Designing a Minibinder against a Brachyspira Leucine-Rich Repeat Protein

A protein surface made largely of loops poses a mixed chemical problem. It exposes nonpolar side chains, which a partner can shield from water, alongside polar backbone groups, which are costly to bury without new hydrogen bonds. The site considered here, on a leucine-rich repeat protein from Brachyspira, consisted of such loops and a short stretch of strand. All the structures and binding effects described below were computed by prediction, and none was measured at the bench.

Target sequence: MTTIGDSAFGYCRKLTTITIPANVISIGDLVFSTCESLTSITFLSANPPSINGDNTFKGTILKTIYVPTGASAAYQSLKGKHGISADVVITEM

Starting binder, a helical chain of 66 residues: MKSRKEELDFAIELADIFYYQNDGTVDIEDYKNSSLNILKLIKDKELKEEFIKYIKKRIIEIIKNQ

Folding the sequences together gives this model.
């Protein structure tokens, strides 16, 4: 699996956390749209997937992004984009 | 990785993220909605049928965990 297509987890209102497998290189628009309980996401890849939408995380309450050791600098560009709060905390595992 | 088996395995892995990460206590409407969205991403008719068969079995398991 290399791509998570548009809207794949849209309106998963009870989803609180999710882990993105390392081989995902692309995430579409609206993928987590209206995941109203989503507070954290974990990326297993040291290289951020491309996020191909302005609203991929619209309607989430995302507070923490977990990334591999050494990867936090690569993920900083996600802050304030794609519906992600500029205040999100990027934490290395 | 473009094989049919790998494509089906990825779709199943994606659909089951909720199930395994939540010890089988996933919200059934969330699982049904995400499974339908993932189904739309599969082009091959035979793979769609295999995915549907798998999702139906998983839904039974989710109901048993309720």
């Amino acid at each position: 699996m290399t791509t998570i297509g548009d809207s794949a987890f849209g309106y998963c209102r009870k989803l609180t956390t999710i882990t993105i497998p390392a081989n995902v290189i692309s995430i579409g628009d609206l993928v987590f749209s209206t995941c109203e309980s989503l507070t954290s996401i974990t990326f297993l890849s040291a290289n951020p997937p491309s996020i191909n939408g302005d609203n991929t995380f619209k309607g989430t309450i995302l507070k923490t992004i977990y990334v591999p050791t050494g990867a936090s600098a690569a993920y900083q560009s996600l802050k304030g984009k794609h519906g992600i709060s500029a205040d999100v905390v990027i934490t290395e595992m | 990785m473009k094989s049919r088996k790998e494509e089906l395995d990825f779709a199943i892995e994606l659909a089951d993220i909720f199930y395994y990460q939540n010890d089988g206590t996933v919200d059934i409407e969330d699982y049904k909605n995400s499974s339908l969205n993932i189904l739309k991403l599969i082009k091959d008719k035979e793979l769609k049928e295999e995915f549907i068969k798998y999702i139906k079995k998983r839904i039974i398991e989710i109901i048993k965990n309720q």

At the outset, the binder's first helix lay against target residues Met1, Ile4, Phe9, Cys12, Leu15, Ile18 and Thr19. Its second helix followed the target loop from Gly5 to Lys14. Each trial altered the running best, which was initially the starting design, and was compared with it. Substitutions always refer to the binder.

Trial 1 made the substitution F18L in the first helix, where Phe18 had rested on the target's Phe9, Cys12 and Leu15. The change was predicted to strengthen binding, and the variant became the running best. Leu18 still met Phe9 and Leu15 but no longer reached Cys12. Elsewhere, binder Leu14 and Ser34 lost touch with Phe9, while Ser34 gained a hydrogen bond to the backbone of target Ala8. The smaller nonpolar side chain may have let the helices settle more comfortably.

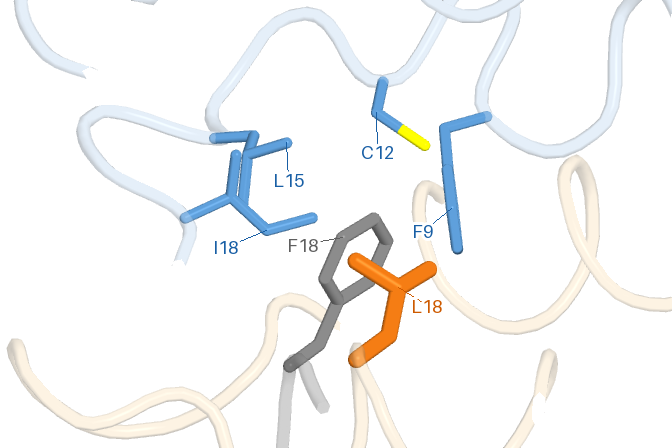
F18L is shown with the old side chain in gray, the new one in orange, and target Phe9, Cys12, Leu15 and Ile18 in blue. Only one of the repeated predictions is pictured each time, with dashes for its possible hydrogen bonds; the description keeps to bonds found in a majority of the models.

Trial 2 tested Q21L farther along the same helix, where Gln21 lay against target Ile18. Computed binding went down, and the variant was discarded. It had no reliably predicted pose, so its contacts could not be read, although leucine necessarily lacked glutamine's ability to form side-chain hydrogen bonds.

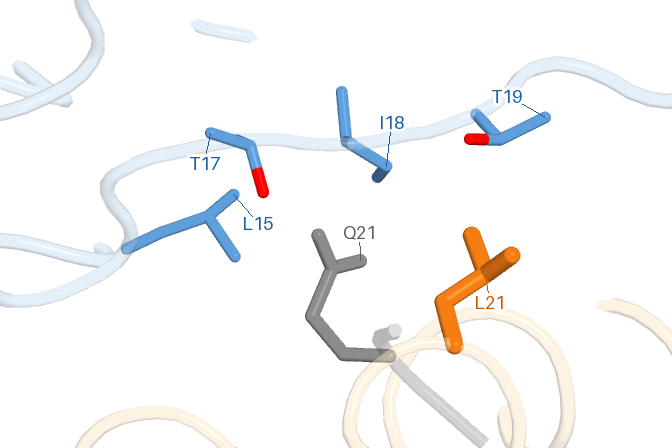
Q21L is shown near target Leu15, Thr17, Ile18 and Thr19.

Trial 3 introduced D27S into the loop between the first two helices. Asp27 had leaned on target Lys14 and formed a salt bridge with it. The substitution was predicted to destabilize the complex greatly and was dropped. The model could not place this variant with confidence, but loss of the negative charge facing the lysine was a plausible cause.

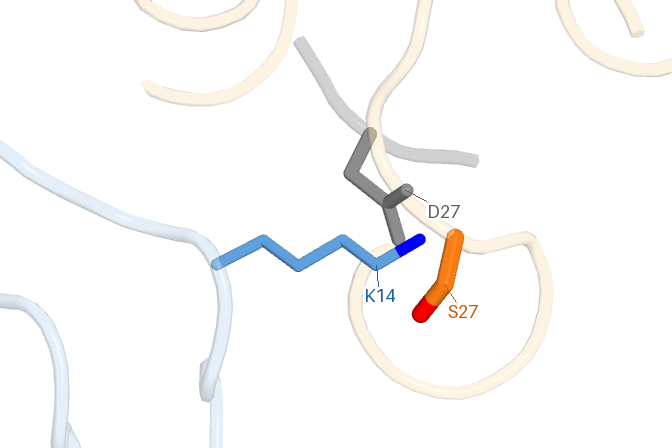
D27S is shown beside target Lys14.

Trial 4 combined L14Y and I17P in the first helix. Leu14 had touched target Met1 and Ile4, and Ile17 had touched Met1, Phe9, Ile18 and Pro21. The pair was far inferior by the score and was rejected. No dependable pose emerged. Proline tends to disrupt a helix and tyrosine needs more room than leucine, so either or both could have been responsible.

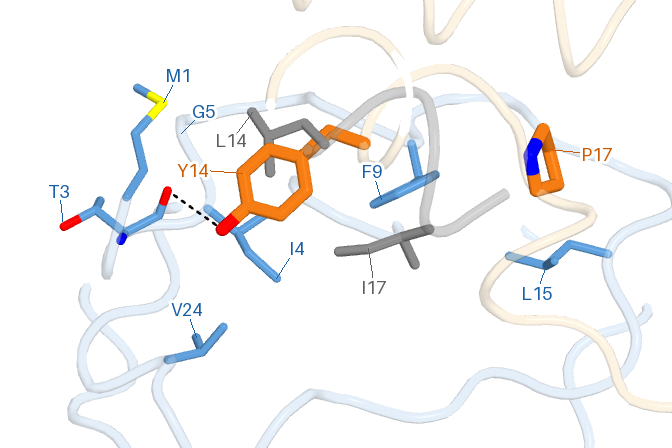
L14Y and I17P are shown with target Met1, Thr3, Ile4, Gly5, Phe9, Leu15 and Val24.

Trial 5 made F10S, replacing a first-helix ring that lay on target Met1 and Thr3. Computed binding rose sharply, and this design became the running best. Ser10 only grazed Met1, but binder Leu14 regained its contact with target Phe9. The ring may have been propping the helix away from a better fit, a reminder that a residue can make contacts and still be a liability.

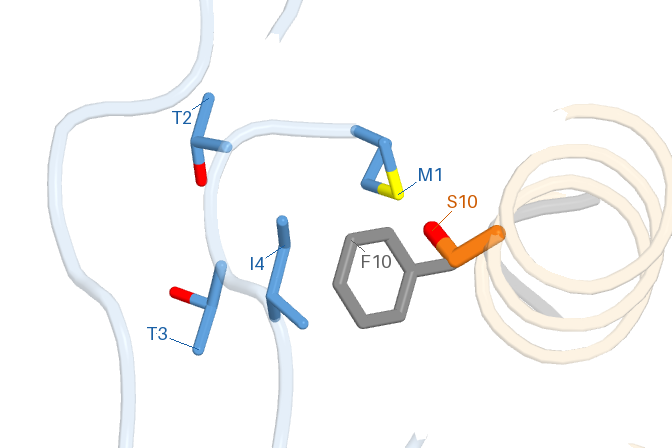
F10S is shown with target Met1, Thr2, Thr3 and Ile4.

Trial 6 tested Q21M. In the running best, Gln21 rested on target Thr19 and hydrogen-bonded to its backbone. The substitution was predicted to be very harmful and was not kept. Met21 found no lasting contact. In the second helix, Asn33 and Asn37 lost hydrogen bonds to the backbone of target Tyr11 and Gly10, respectively, and Ile38 left target Ala8. These distant losses suggested that the glutamine helped position the whole binder.

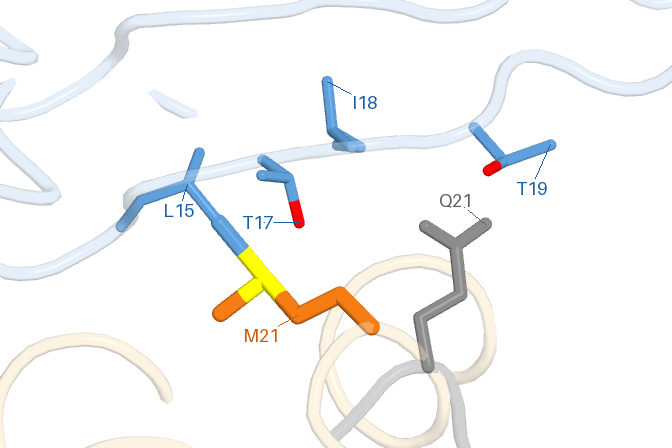
Q21M is shown near target Leu15, Thr17, Ile18 and Thr19.

Trial 7 placed S34V in the second helix, where Ser34 touched target Phe9 and hydrogen-bonded to the backbone of Ala8. Predicted binding weakened, so serine stayed. Val34 kept the Phe9 contact but had no hydroxyl for the bond. Although binder Asn37 picked up a bond to the Ala8 backbone, Ile17 lost target Pro21 and Ile38 lost Ala8. A small polar group apparently suited this spot better than a branched nonpolar one.

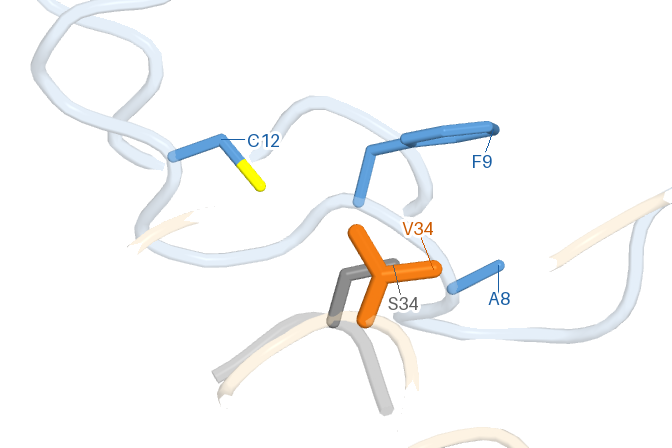
S34V is shown with target Ala8, Phe9 and Cys12.

Trial 8 made S10M, where the serine had only brushed target Met1. The substitution was predicted to be harmless but no real help, and the running best was unchanged. Met10 likewise made little contact with Met1, so its longer, flexible side chain seemed to find nothing useful to bury.

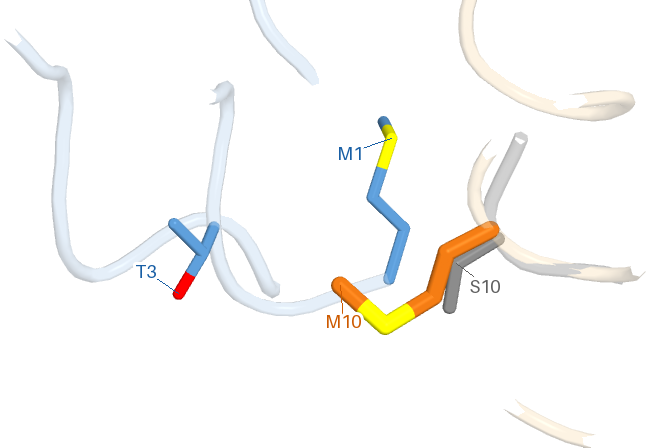
S10M is shown near target Met1 and Thr3.

Trial 9 introduced L14W at a leucine that sat against target Met1, Ile4 and Phe9. Computed binding fell steeply, and the variant was set aside. Trp14 touched Met1, Thr3, Ile4 and Gly5 and hydrogen-bonded to the Thr3 backbone, but it missed Phe9. The large ring system probably could not occupy the leucine's place, and its new contacts did not compensate.

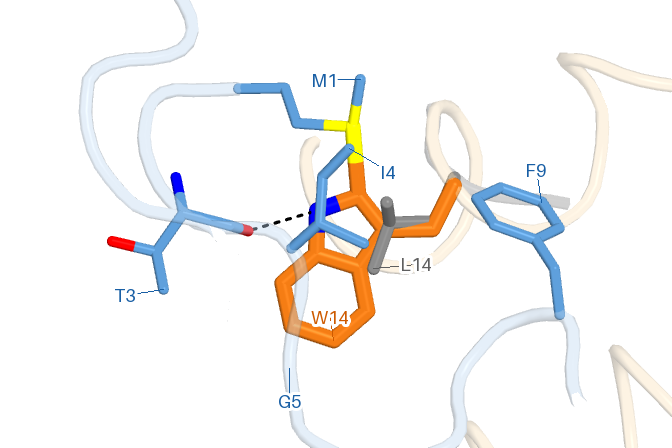
L14W is shown with target Met1, Thr3, Ile4, Gly5 and Phe9.

Trial 10 paired S10D with N22Q, both in the first helix. Ser10 had scarcely reached target Met1, and Asn22 had scarcely reached target Leu15. Together the substitutions were predicted to stabilize the complex, and both entered the running best. Asp10 now rested on Met1, while Gln22 remained at the fringe of Leu15. The closer contact may have helped, as may glutamine's greater preference for helices, but neither substitution could be credited separately.

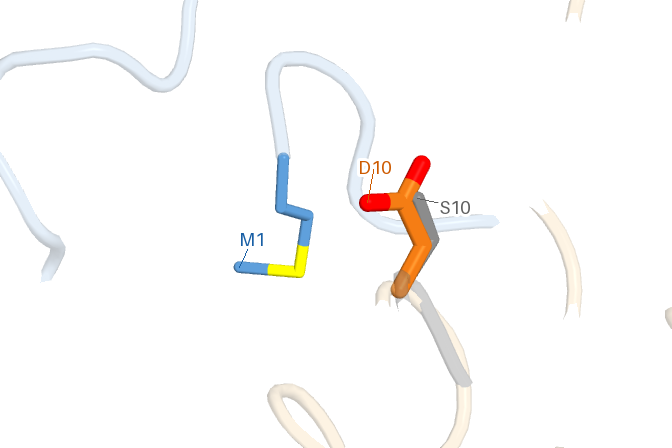
S10D, one of the two substitutions, is shown beside target Met1.

Trial 11 tested L14F, again at the leucine bearing on target Met1, Ile4 and Phe9. The variant proved far inferior by the score, and leucine was retained. Phe14 touched Thr3 and Ile4 but neither Met1 nor Phe9. Like tryptophan, it met Thr3 and missed Phe9, suggesting that nonpolar character was insufficient without the appropriate shape.

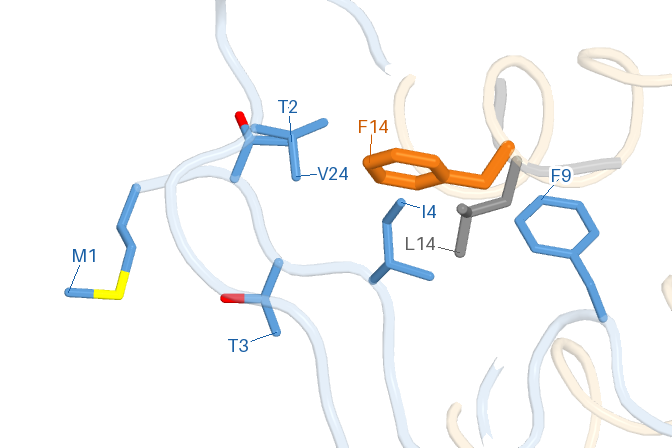
L14F is shown with target Met1, Thr2, Thr3, Ile4, Phe9 and Val24.

Trial 12 combined Q21S with I38V. Gln21 had touched target Thr19 and bonded to its backbone, while Ile38 in the second helix had covered target Ala8. The pair was predicted to weaken binding severely and was discarded. Ser21 preserved the hydrogen bond and leaned on Ile18 instead, and binder Gln22 gained contact with Leu15 and a bond to the Thr17 backbone. However, Val38 made no stable contact, binder Leu14 lost Phe9, and Asn33 lost its bond to Tyr11. Either shortened side chain might have unsettled the fit.

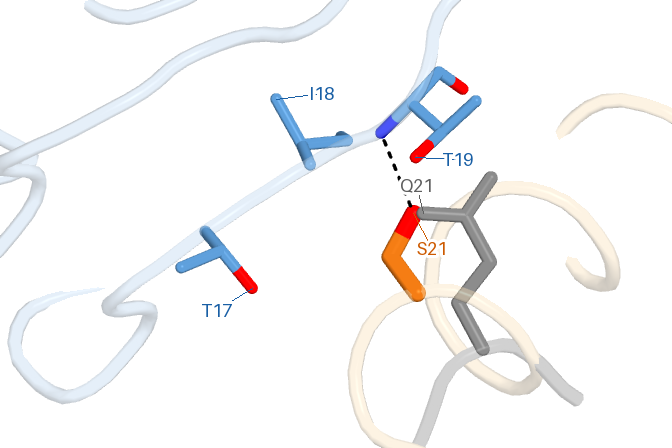
Q21S, from the pair with I38V, is shown with target Thr17, Ile18 and Thr19.

Trial 13 joined Q21S to L41Q, altering the glutamine at target Thr19 and a second-helix leucine that lay over target Gly5. Computed binding declined, and neither substitution was carried forward. Ser21 and Gln22 behaved as in the previous trial, and binder Glu13 gained a hydrogen bond to target Asn23. Gln41 had no persistent contact, however, Asn33 again lost its bond, and Asn37 no longer lay against target Ser7 and Ala8. The blame could not be divided, but keeping the Thr19 bond had not been enough to rescue either pair.

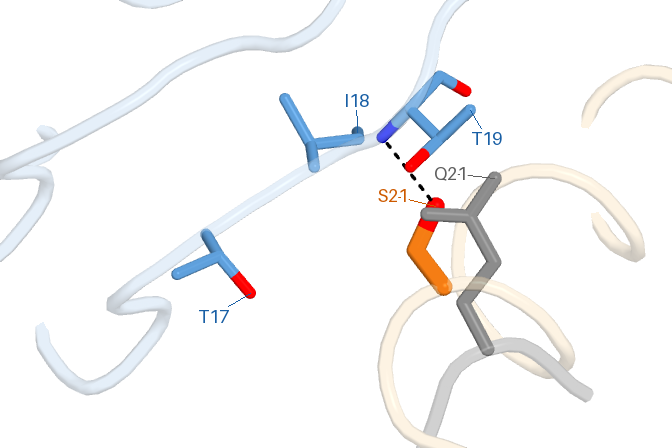
Q21S, from the pair with L41Q, is shown with target Thr17, Ile18 and Thr19.

Trial 14 made D30N in the second helix. Asp30 had rested on target Cys12 and Lys14 and hydrogen-bonded to the backbone of Arg13, Lys14 and Leu15. The substitution was predicted to be strongly destabilizing and was rejected. Asn30 kept most of these interactions but lost the bond to Leu15, and binder Leu14 lost Phe9. A carboxylate accepts hydrogen bonds at both oxygens, whereas an amide replaces one with a donor. This probably made asparagine a poorer match for successive backbone NH groups, and it also removed a negative charge near the target's basic residues.

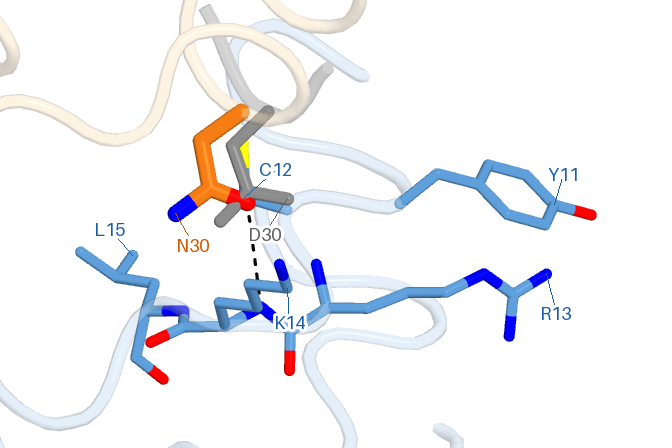
D30N is shown with the target loop from Tyr11 to Leu15.

Trial 15 tested D30M at the same aspartate, with its bonds to the target backbone from Arg13 to Leu15. Computed binding dropped a long way, and aspartate remained. Met30 lay against Cys12, Lys14 and Leu15 but formed none of those bonds, and binder Asn33 lost its bond to Tyr11. Nonpolar contact apparently could not stand in for the carboxylate.

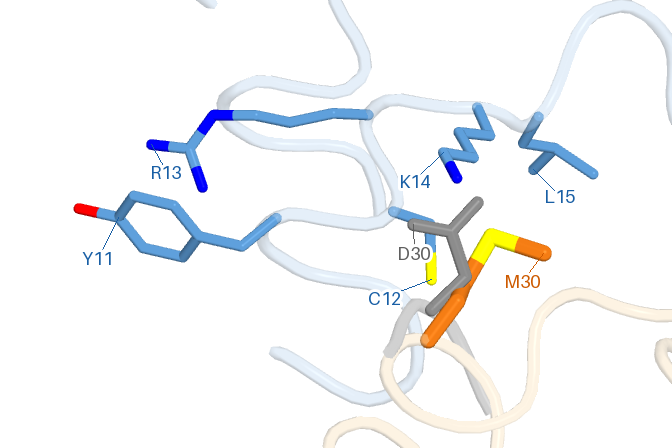
D30M is shown with the target loop from Tyr11 to Leu15.

Trial 16 introduced I17Y, where Ile17 had nestled against target Phe9, Ile18 and Pro21. The change was predicted to be very harmful and was not adopted. Tyr17 kept Ile18 and Pro21, reached Met1 and hydrogen-bonded to the Thr19 backbone, but gave up Phe9. Binder Gln21 gained contact with Ile18, while Asp10 lost Met1 and Leu18 lost Leu15. The bulky ring probably displaced the helix from the nonpolar patch.

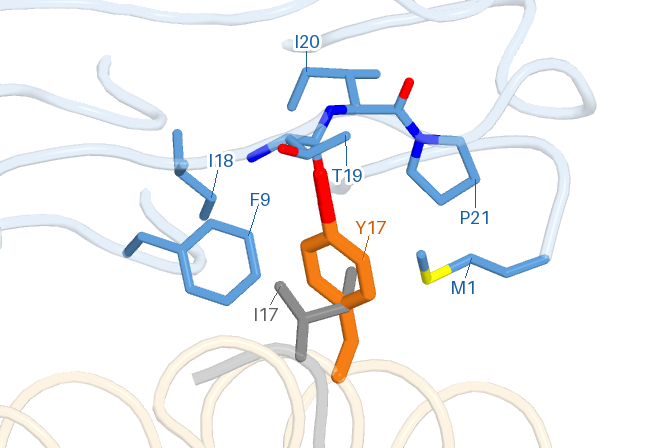
I17Y is shown with target Met1, Phe9, Ile18, Thr19, Ile20 and Pro21.

Trial 17 made Q21F at the glutamine bonded to the backbone of target Thr19. Predicted binding was much weaker, and the running best stood. Phe21 spread across Thr17, Ile18 and Thr19 without a hydrogen bond, and binder Asn33 lost its bond to Tyr11. Broader contact seemed a poor exchange for a polar partner at the strand.

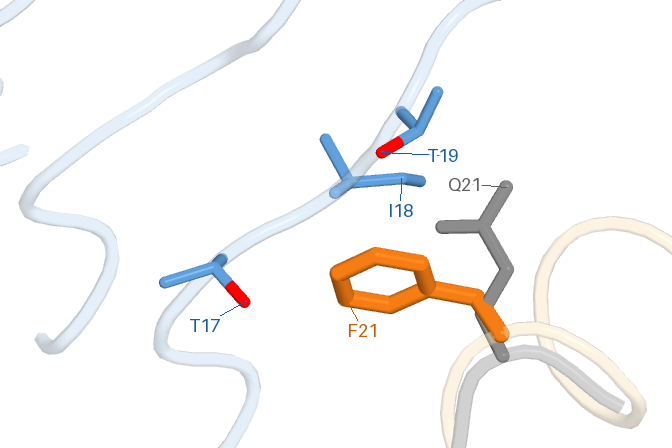
Q21F is shown with target Thr17, Ile18 and Thr19.

Trial 18 placed L47V in the third helix, where Leu47 had no consistent contact with the target. The variant was superior by the score and became the running best. Val47 did not engage the target either, so the contacts left this gain unexplained.

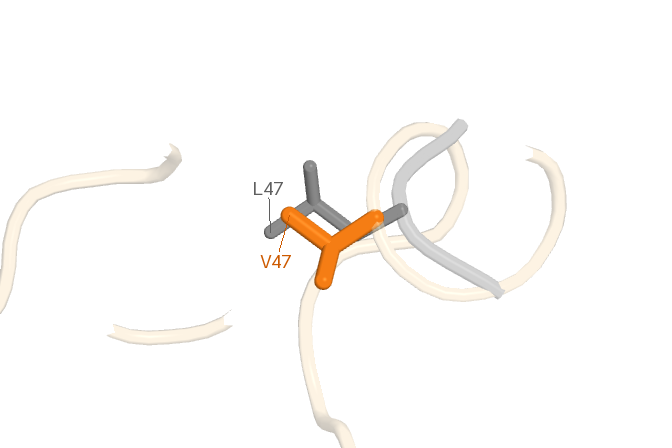
L47V is shown with no target residue close enough to be drawn.

Trial 19 applied Q21F to the design carrying Val47, in which Gln21 still touched target Thr19 and bonded to its backbone. Computed binding went down markedly, and glutamine was kept. Phe21 touched only Thr19, and binder Ile38 lost target Ala8. As before, loss of the hydrogen bond came with a loss in the second helix, consistent with an anchoring role for the glutamine.

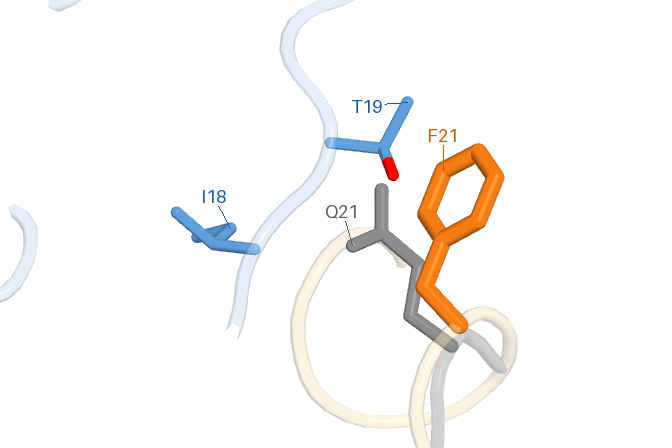
Q21F, in the design carrying Val47, is shown with target Ile18 and Thr19.

The best design overall was therefore the one from trial 18, which differed from the start by F10D, F18L, N22Q and L47V. It was predicted to bind far more strongly than the starting design, and its interface was modelled with confidence.

Final binder: MKSRKEELDDAIELADILYYQQDGTVDIEDYKNSSLNILKLIKDKEVKEEFIKYIKKRIIEIIKNQ

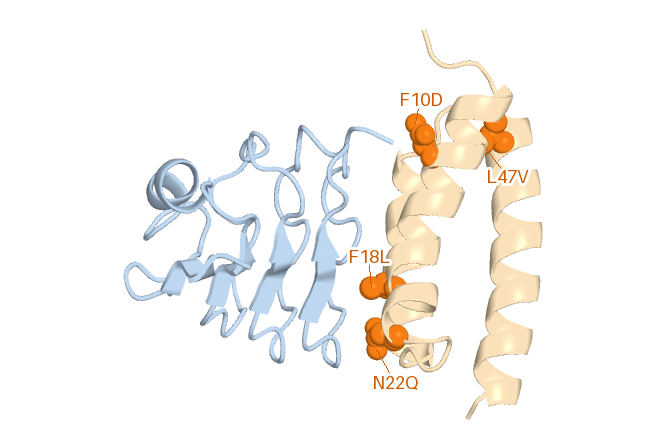
The final complex is shown with the target in pale blue, the binder in pale orange, and the side chains that differ from the start as orange spheres.

For this target, the predictions favored a center of medium-sized aliphatic side chains. Binder Leu14, Ile17 and Leu18 converged on target Phe9 and between them also covered Met1, Ile4, Leu15, Ile18 and Pro21. Aromatic rings were disfavored at all three positions and at position 10, where serine, methionine or aspartate (the last tested only together with N22Q) could serve.

Around that center, the predictions favored polar groups matched to the target's backbone: Asp30 at Arg13 through Leu15, Gln21 at Thr19, and the small Ser34 at Ala8. Asp27 supplied a negative charge beside target Lys14. Binder Asn33 and Asn37 added backbone bonds but were never varied, and Ile38 and Leu41, over target Ala8 and Gly5, were changed only in pairs, so the case for these residues was less direct. The changes to avoid, on this computed evidence, were adding bulk to the nonpolar center, neutralizing Asp27 or Asp30, and trading a hydrogen bond to the target's backbone for nonpolar contact.